# Substitutions in an antibody Fv against ribosomal protein eL30

Target, large ribosomal subunit protein eL30 (obscura group): MDIFNARLAEVINSGEYFVGFNETLKAMRKGMAKLVIIADDTNVGMKADIEKQAKSKKVEVLVFAGTVQELGRACGKSFTVSCMTITDPMAAGIICSLVDGF

Starting Fv: VH: EVQLQQFGAELVKPGASVKISCKASGYTFTYFDIDWVKQSHGKSLEWIGDIDPDDGKTVYNQKFKGKATLTVDKSSSTAYMELRSLTSEDTAIYYCARLDRITEPHWGQGTSVTVSS VL: DIVMTQSPSSLSVSAGEKVTMSCKSSQSLSIIPLLRSTFAWYQQKPGQPPKLLISGASRRQSGVPDRFTGSGSGTDFTLTISSVQAEDLAVYYCQNERKNIITFGAGTKLELK

Predicted structure:
């Protein structure tokens, strides 16, 4: 079992998220974004825009090691997802801790 | 397009200080940390620390606390590292770099610091 | 801080040979398949800054030939070059970041006979 998929599924079931590049930027501007997840094959321009806004708003960004199609499936969507954001600070903290080391 | 420009060489005497620069271009300077890395001849790379150009916050490798001081000048998009109380052990190439997790790393060409009596 | 221990310190091989070099971390590193880790392999050719070769344990960067293969988990990581070429002469470094602290291994120097 992939623990990231399990934790992400919990977030999707909770409804405390947004998917999409524009929705992610909007959530960050409004202070709602607690964690951003971006697909590895997202174009360089989008990655740069996400980095700039996330640094400015002090929002952590994790890189999903898969395609926009794979992230879409992980979010339970029939469409591609270049990035998504988690708005529940508890869930964001749990997922972020997966890469902080042990 | 992203460039980190460093000067090639500094020759300094023991006990002195040196301040080396890293001029950034091709991106918004305040949105990415600047890392500094030491490489002695024939030896490994050592991370010295990084600085957030937006607020000046630094993180240092414990080994370099008291030796290195990192600063930035936002108006010129330039990062600086000052090394003090120089000894022969400080003779090395010093790189500035952008080593963030999301985008590709970018490295300067390095500044050679030689400490000789 | 995590200590990254590389072995061997140098290799001298003929062109076309397979080489394997090792990097061992002092603590287990979390490699979550669906999230990019902070472990990396760098290549540094003489007179040049380091170049990112492999991110995570095994993800080749754009433009890196498929003869370069990274693998490993936990404390033990390897870099393999399946058929060494003259252009592969370099020092290879492993690197990790944990709690905003970056550490490098001492490097493995690859030489051709």
């Amino acid at each position: 079992m992939d623990i990231f998929n399990a934790r992400l599924a919990e977030v999707i079931n909770s409804g405390e998220y947004f998917v999409g590049f524009n929705e992610t930027l909007k959530a960050m501007r409004k202070g709602m974004a607690k964690l951003v997840i971006i697909a590895d094959d997202t174009n360089v321009g989008m990655k740069a825009d996400i980095e700039k806004q996330a640094k400015s708003k002090k929002v952590e960004v994790l890189v999903f090691a898969g395609t926009v199609q794979e992230l879409g499936r992980a979010c339970g969507k029939s469409f591609t997802v270049s990035c998504m954001t988690i708005t529940d600070p508890m869930a964001a903290g749990i997922i972020c801790s997966l890469v902080d080391g042990f | 397009e992203v460039q980190l420009q460093q000067f090639g060489a500094e020759l300094v005497k023991p006990g002195a200080s040196v301040k080396i620069s890293c001029k950034a271009s091709g991106y918004t300077f305040t949105y990415f940390d600047i890392d500094w890395v030491k490489q002695s001849h024939g030896k490994s790379l050592e991370w010295i620390g990084d600085i957030d150009p937006d607020d000046g916050k630094t993180v240092y490798n414990q080994k370099f606390k008291g030796k290195a001081t990192l600063t930035v000048d936002k108006s010129s998009s330039t990062a600086y590292m000052e090394l003090r109380s120089l000894t022969s052990e400080d003779t090395a190439i010093y790189y500035c770099a952008r080593l963030d997790r999301i985008t590709e790393p970018h490295w300067g060409q390095g500044t050679s610091v030689t400490v000789s009596s | 801080d995590i200590v990254m221990t590389q072995s061997p310190s140098s290799l001298s091989v003929s062109a076309g040979e397979k080489v394997t070099m090792s990097c061992k971390s002092s603590q287990s590193l979390s490699i979550i398949p669906l999230l990019r880790s902070t472990f990396a392999w760098y290549q540094q050719k003489p007179g040049q800054p380091p170049k990112l070769l492999i991110s995570g344990a095994s993800r080749r960067q754009s433009g890196v030939p498929d003869r370069f293969t990274g693998s490993g988990s936990g404390t033990d990581f390897t870099l393999t070059i399946s058929s060494v070429q003259a252009e592969d002469l370099a020092v290879y470094y492993c690197q990790n970041e944990r709690k905003n602290i970056i550490t490098f291994g001492a490097g493995t120097k690859l030489e051709l006979k």

In the starting complex, the heavy chain meets a charged target helix bearing Lys47, Glu51, Lys52 and Lys55. Light-chain CDR-L1 runs along the target strand from Val61 to Phe64 and reaches a hydrophobic patch formed by target Phe4, Leu62, Leu98 and Val99. Numbering is sequential within each chain.

All structures and outcomes are computed predictions and may not reflect real binding. Each candidate is built on and compared with the incumbent, the best design so far.

## Candidate 1

The binder bearing light-chain p.Leu29Phe is predicted to underperform the starting design by a wide margin. The leucine only grazes target Phe102. The variant cannot be placed reliably on the target, so contacts offer no explanation. The starting design stays.

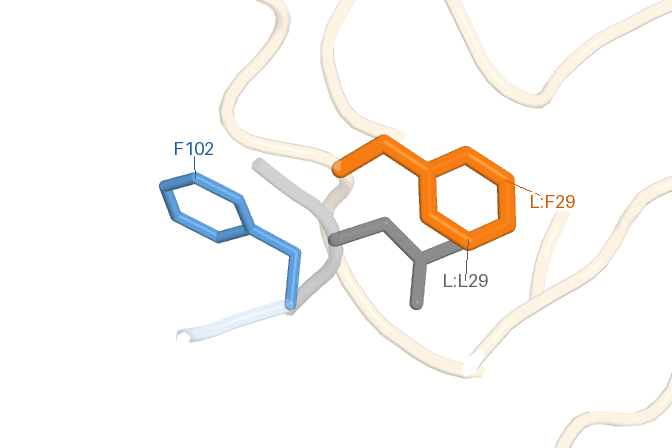
Light-chain p.Leu29Phe near target Phe102, with the old side chain gray, the new one orange and the target blue. These views use one predicted model apiece and draw its polar contacts as dashes; the discussion ignores those that don't recur across predictions.

## Candidate 2

There is reason to expect that heavy-chain p.Arg101Leu makes binding weaker. The CDR-H3 arginine forms a salt bridge with target Glu60, whereas leucine finds no stable partner. Light-chain Ser30 and Leu35 also lose contact with target Leu98. The missing charge pair plausibly contributes, and the substitution is not kept.

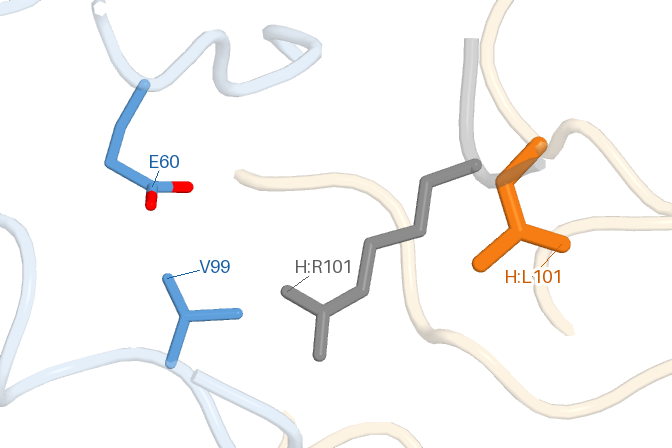
Heavy-chain p.Arg101Leu with target Glu60 and Val99.

## Candidate 3

Next to the incumbent, the variant with heavy-chain p.Tyr31Lys and light-chain p.Ile32Asn and p.Glu97Tyr is predicted to bind better. Heavy-chain residue 31 trades packing on target Lys52 for a salt bridge with target Asp49. Light-chain residue 32 leaves target Ile3 to hydrogen-bond with target Asp2 and the Leu98 backbone. Light-chain residue 97, previously unengaged, hydrogen-bonds to target Lys55.

The pose shifts, and the salt bridge from heavy-chain Asp52 moves from target Lys55 to Lys52. Better polar pairing may explain the gain, although no single substitution can be credited. All three are carried forward.

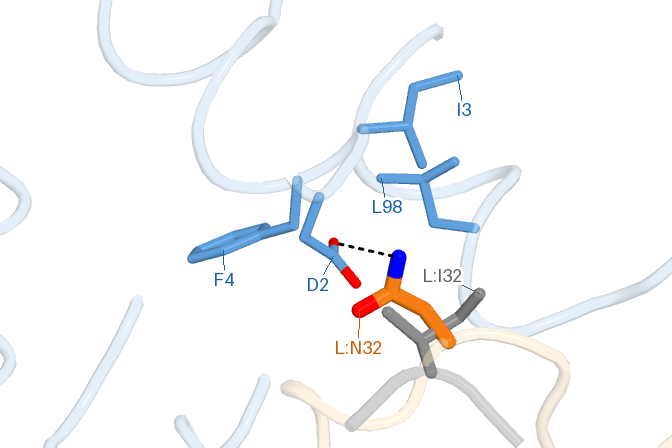
Light-chain p.Ile32Asn with target Asp2, Ile3, Phe4 and Leu98.

## Candidate 4

Carrying heavy-chain p.Lys31Tyr and light-chain p.Leu35Phe and p.Arg59Tyr, the binder is expected to attach far less firmly. The tyrosines give up salt bridges to target Asp49 and Asp40, respectively. Phenylalanine extends to target Ile37 and Phe64, while CDR-L1 loses its hold on target Asp2. Lost charge pairs and added bulk may both matter, and the incumbent stands.

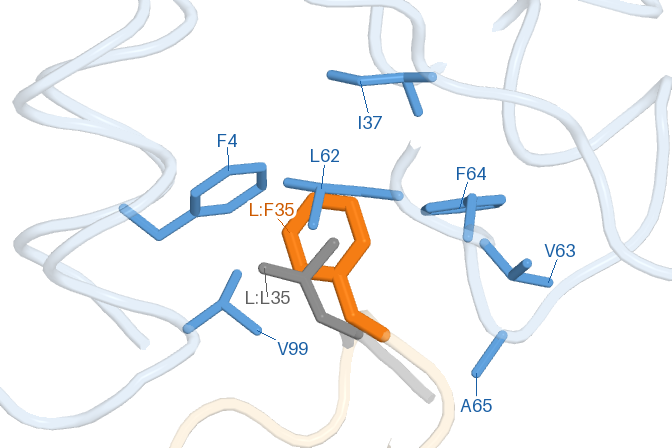
Light-chain p.Leu35Phe with target Phe4, Ile37, Leu62, Phe64 and Val99.

## Candidate 5

Following heavy-chain p.Thr103Pro and light-chain p.Ser30Arg and p.Pro33Phe, predicted binding is far worse than the incumbent's. Beforehand, the threonine rests against target Lys47, the serine shares a backbone hydrogen bond with target Val99, and the proline skims target Asp2 and Ala65. No dependable arrangement emerges afterwards. Adding and removing prolines could reshape both loops, but the cause is unresolved. The set is discarded.

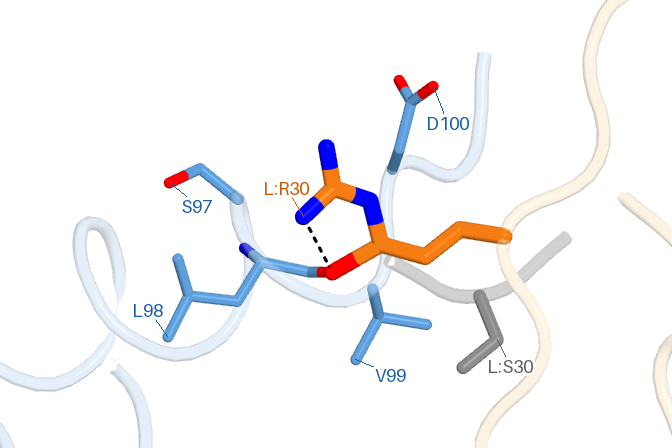
Light-chain p.Ser30Arg with target Ser97 to Asp100.

## Candidate 6

With light-chain p.Leu34Arg, p.Leu35Ala and p.Tyr97Asn, modelled binding is much weaker than the incumbent's. Arginine keeps its predecessor's contacts and adds a salt bridge to target Asp2. Alanine, however, reaches only Val99 in the target's hydrophobic patch, and asparagine loses the hydrogen bond to target Lys55. These losses appear to outweigh the new charge pair, and nothing is retained.

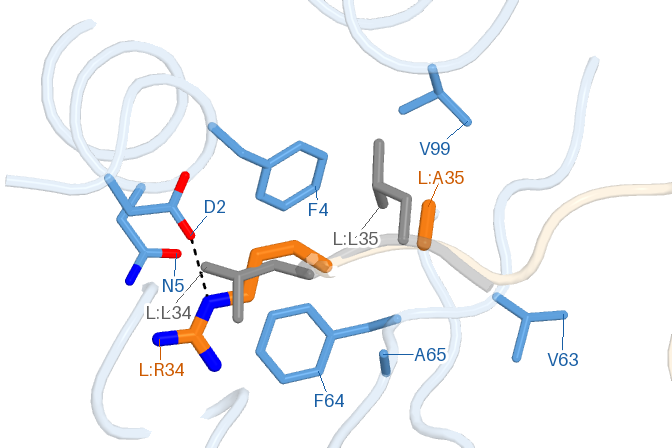
Light-chain p.Leu34Arg and p.Leu35Ala with target Asp2, Phe4, Phe64 and Val99.

## Candidate 7

The binder bearing heavy-chain p.Phe32Gln and p.Pro53Tyr and light-chain p.Asn32Asp is predicted to perform much like the incumbent. Heavy-chain residue 32 moves from target Ala48 to Lys52, and heavy-chain residue 53 loses a marginal contact. The new aspartate hydrogen-bonds to the target Phe4 backbone instead of Asp2. Heavy-chain Asp35 and Asp54 gain salt bridges to target lysines without evident net benefit, so the incumbent remains.

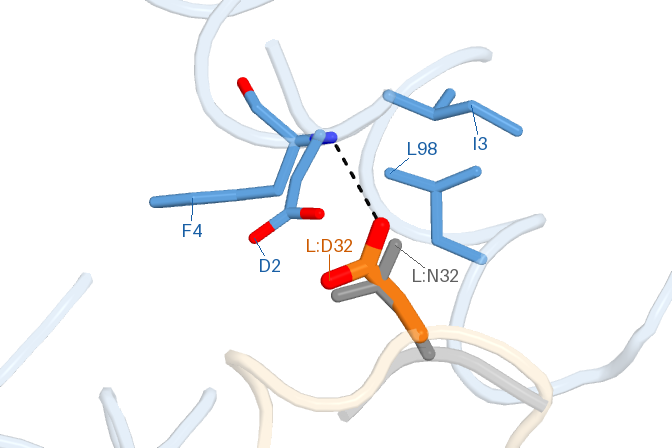
Light-chain p.Asn32Asp with target Asp2, Ile3, Phe4 and Leu98.

## Candidate 8

There is reason to expect that light-chain p.Leu35Phe alone weakens binding. The ring gains target Ile37, Val63 and Phe64 but loses Leu98, and light-chain Asn32 and Leu34 both release target Asp2. The larger side chain may fit only by displacing its loop neighbours. Leucine stays.

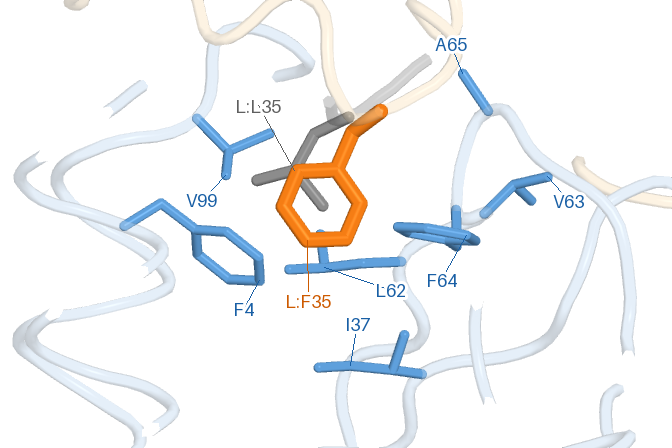
Light-chain p.Leu35Phe with target Phe4, Ile37, Val63 and Phe64.

## Candidate 9

Next to the incumbent, the heavy-chain p.Ile102Leu variant is predicted to bind better. Both isomers lie against target Ile38, Lys47 and Glu51, but leucine contacts target Val61 in place of Val63. The backbones of heavy-chain residues 101 and 102 now hydrogen-bond to target Glu51. Moving the side-chain branch away from the backbone may let CDR-H3 settle around this glutamate. The variant becomes the incumbent.

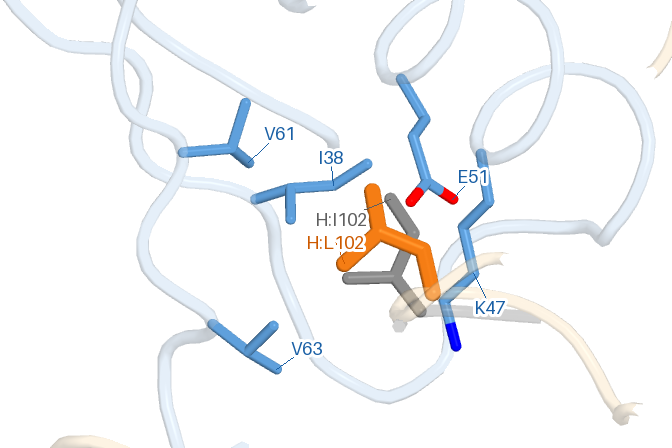
Heavy-chain p.Ile102Leu with target Ile38, Lys47, Glu51, Val61 and Val63.

## Candidate 10

Carrying light-chain p.Ile31Leu, p.Leu35Pro and p.Arg59Leu, the binder is expected to attach much less firmly. The first substitution moves a backbone hydrogen bond from target Leu98 to Val99. Proline abandons the hydrophobic patch for target Val63, and removing arginine breaks a salt bridge to target Asp40. The CDR-H3 backbone bonds to target Glu51 also disappear. Several losses probably combine, and the set is dropped.

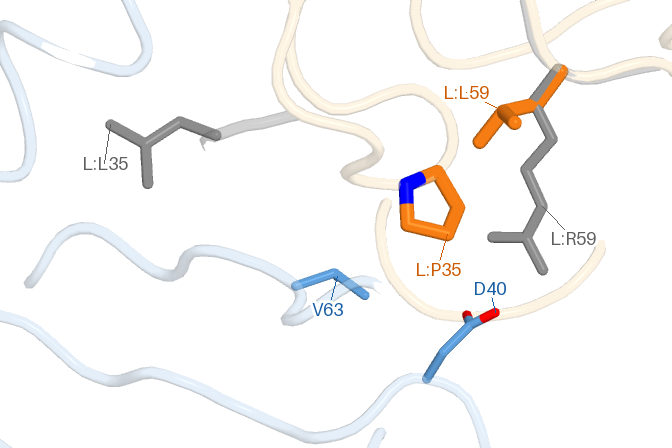
Light-chain p.Leu35Pro and p.Arg59Leu with target Asp40 and Val63, the old binder superposed on the new pose.

## Candidate 11

Following light-chain p.Thr38Asp, the target is predicted to be bound about as well as by the incumbent, which is retained. Threonine only brushes target Val99, and aspartate makes no lasting contact. CDR-H3 loses its backbone bonds to target Glu51 while light-chain Asn32 gains one to target Leu98, perhaps in compensation.

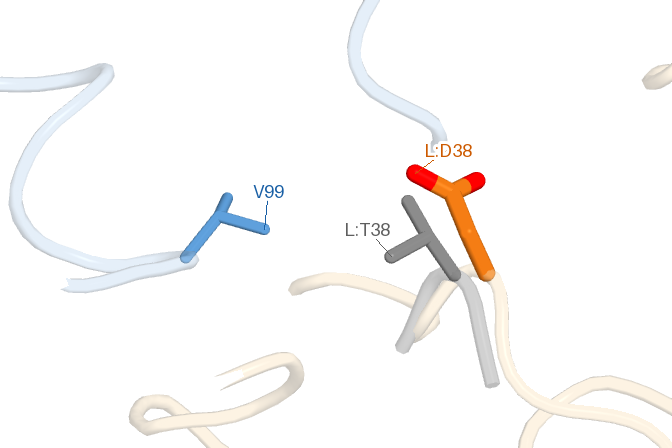
Light-chain p.Thr38Asp with target Val99.

## Candidate 12

The light-chain p.Leu29His variant and the incumbent have about the same modelled affinity. Leucine lightly touches target Val99 and Asp100, and histidine is similarly peripheral beside target Asp100 and Gly101. A ring is thus tolerated in this background, leaving the earlier phenylalanine result unexplained. The incumbent is unchanged.

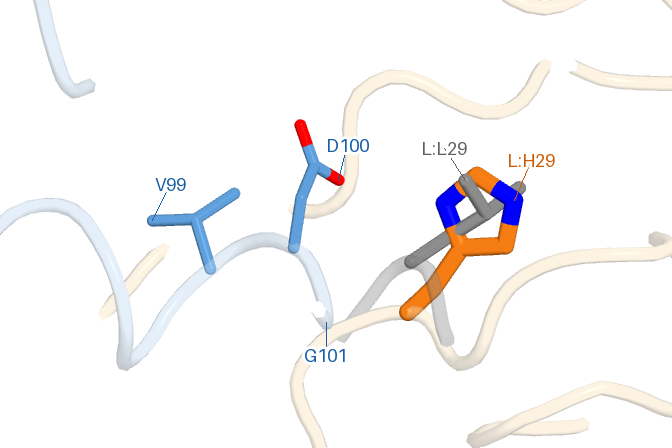
Light-chain p.Leu29His with target Val99, Asp100 and Gly101.

## Candidate 13

The binder bearing light-chain p.Leu35Phe, now alongside heavy-chain Leu102, is predicted to underperform the incumbent. The ring adds target Val63 and Phe64 to leucine's contacts, but light-chain Asn32 again loses target Asp2, and heavy-chain Leu102 loses target Ile38. Extra local packing seems to come at a cost elsewhere, and the substitution is set aside.

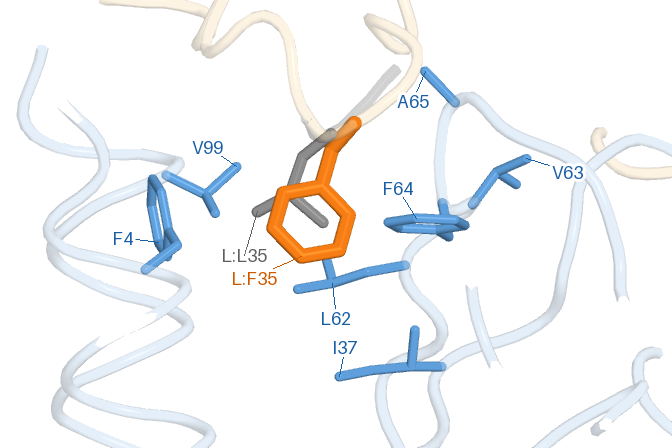
Light-chain p.Leu35Phe with target Phe4, Leu62, Val63, Phe64 and Val99.

## Candidate 14

There is reason to expect that heavy-chain p.Asp33Glu with light-chain p.Asn32Leu and p.Thr38Arg makes binding weaker. Glutamate preserves the salt bridge to target Lys55. Leucine exchanges the hydrogen bond to target Asp2 for packing against target Ile3, Phe4 and Leu98. The new arginine reaches target Glu51 and the Val61 backbone, while heavy-chain Arg101 loses its bond to that glutamate and approaches target Lys55. Competition and charge repulsion are possible causes. The incumbent stands.

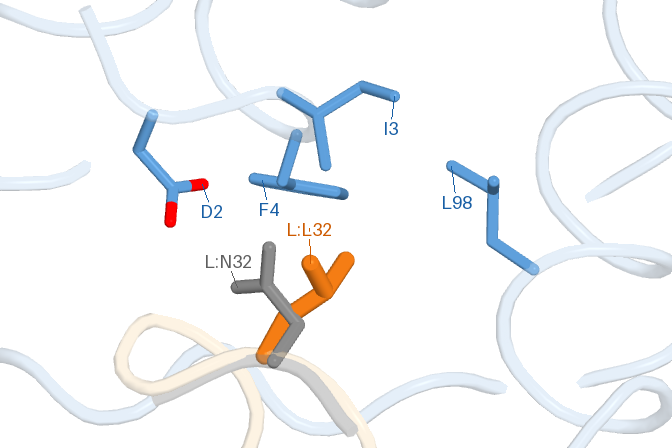
Light-chain p.Asn32Leu with target Asp2, Ile3, Phe4 and Leu98.

## Candidate 15

Next to the incumbent, the light-chain p.Leu35Trp variant is predicted to bind far worse. Tryptophan keeps leucine's partners and adds target Ile37, Val63 and Phe64, yet CDR-H3 loses contact with target Ile38 and its backbone bonds to target Glu51. The penalty exceeds phenylalanine's, suggesting that growing bulk here increasingly disturbs the wider interface. Leucine is kept.

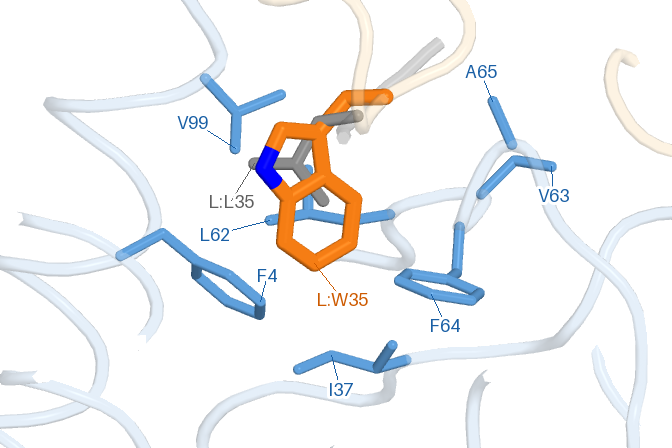
Light-chain p.Leu35Trp with target Phe4, Ile37, Leu62, Phe64 and Val99.

## Candidate 16

Carrying heavy-chain p.Lys31Arg and light-chain p.Leu29Tyr and p.Leu35Tyr, the binder is expected to attach far less firmly. Arginine maintains the salt bridge to target Asp49, and light-chain residue 29 stays peripheral. Light-chain Tyr35 extends to target Ile37 and Phe64, while the CDR-H3 backbone bonds to target Glu51 vanish. Crowding by this ring would fit earlier results but is not isolated here. None is adopted.

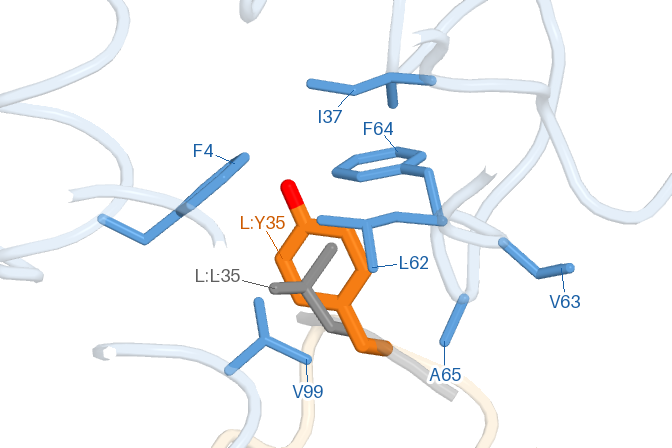
Light-chain p.Leu35Tyr with target Phe4, Ile37, Leu62, Phe64 and Val99.

## Candidate 17

Following heavy-chain p.Asp33Phe and light-chain p.Thr38Ile and p.Arg98Gly, computed binding is far worse than the incumbent's. Phenylalanine lies against target Lys52 and Lys55 but cannot reproduce aspartate's salt bridge to the latter. Glycine forfeits salt bridges to target Glu60 and Asp100, and isoleucine finds no steady partner. Lost charge complementarity is the likeliest explanation, and the incumbent remains.

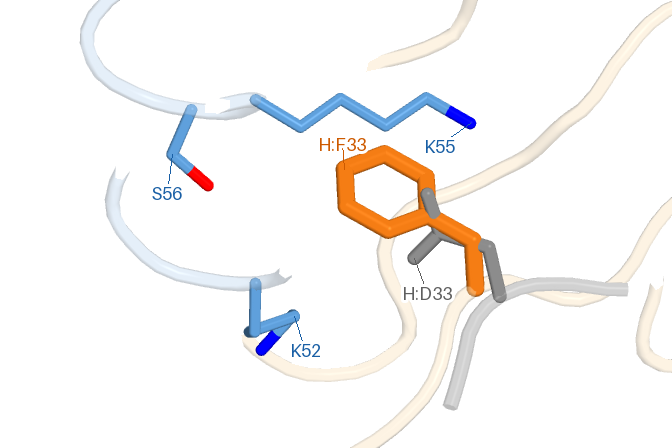
Heavy-chain p.Asp33Phe with target Lys52, Lys55 and Ser56.

## Candidate 18

Set against the incumbent, the heavy-chain p.Arg101Leu variant is predicted to bind more tightly. Leucine keeps the backbone hydrogen bond to target Glu51 and gives up arginine's bond to the target Val61 backbone. Unlike in candidate 2, there is no salt bridge to lose, and target Glu60 now pairs with light-chain Arg98. Removing an unpaired positive charge near a lysine-rich helix may help, although the contacts alone do not establish this. The substitution is kept.

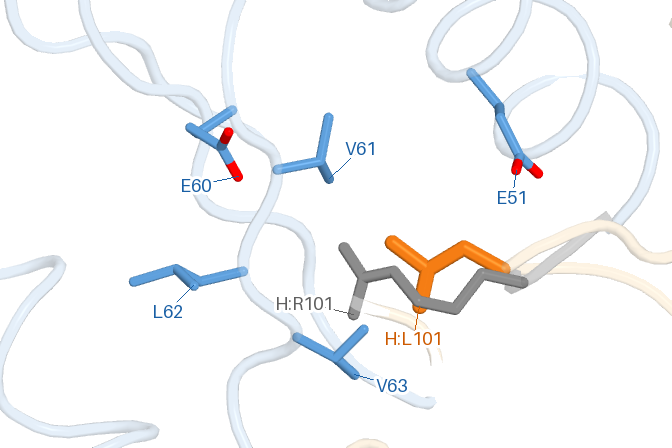
Heavy-chain p.Arg101Leu with target Glu51, Glu60 and Val61.

## The resulting design

Candidate 18 is the best design overall, with predicted binding far better than the starting Fv's. It carries heavy-chain p.Tyr31Lys, p.Arg101Leu and p.Ile102Leu, and light-chain p.Ile32Asn and p.Glu97Tyr.

Final Fv: VH: EVQLQQFGAELVKPGASVKISCKASGYTFTKFDIDWVKQSHGKSLEWIGDIDPDDGKTVYNQKFKGKATLTVDKSSSTAYMELRSLTSEDTAIYYCARLDLLTEPHWGQGTSVTVSS VL: DIVMTQSPSSLSVSAGEKVTMSCKSSQSLSINPLLRSTFAWYQQKPGQPPKLLISGASRRQSGVPDRFTGSGSGTDFTLTISSVQAEDLAVYYCQNYRKNIITFGAGTKLELK

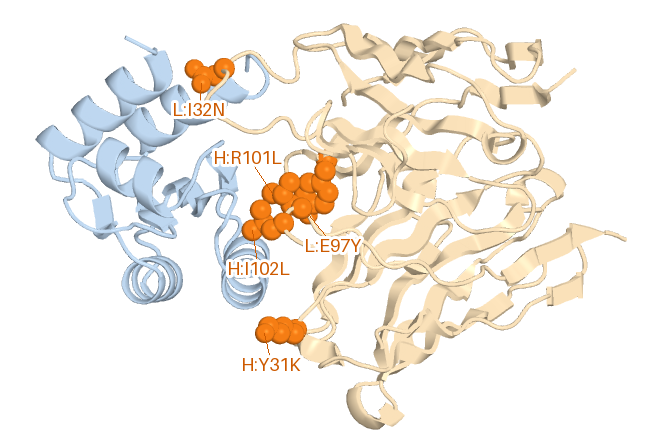
The final complex, with the target pale blue, the binder pale orange and side chains that differ from the start as orange spheres.

## What the predictions favor

Against the target's charged surface, the predictions favor complementary partners. Heavy-chain Lys31 pairs with target Asp49, heavy-chain Asp52 with target Lys52, and heavy-chain Asp33 and Asp50 with target Lys55, which also hydrogen-bonds to light-chain Tyr97. Light-chain Arg36 and Arg59 meet target Asp40, and light-chain Arg98 meets target Glu60 and Asp100. None of these positions is varied alone, so their individual importance is uncertain.

In CDR-H3, leucine is favored at heavy-chain position 102, packing against the target helix and strands while its backbone bonds to target Glu51. Heavy-chain position 101 depends on context: arginine is favored when it pairs with target Glu60, and leucine in the later pose, where it does not.

In CDR-L1, light-chain Ser30, Leu34 and Arg36 bond backbone to backbone with target Val99, Ala65 and Val63, and a small polar residue appears suitable at light-chain position 32. The clearest preference is for leucine at light-chain position 35, a medium-sized aliphatic side chain that seems to fill the hydrophobic patch without crowding it.

The predictions argue against aromatic residues at that position, even though they touch more of the target. With less certainty, because other substitutions accompany them, they also disfavor alanine or proline there, and the removal of established salt bridges.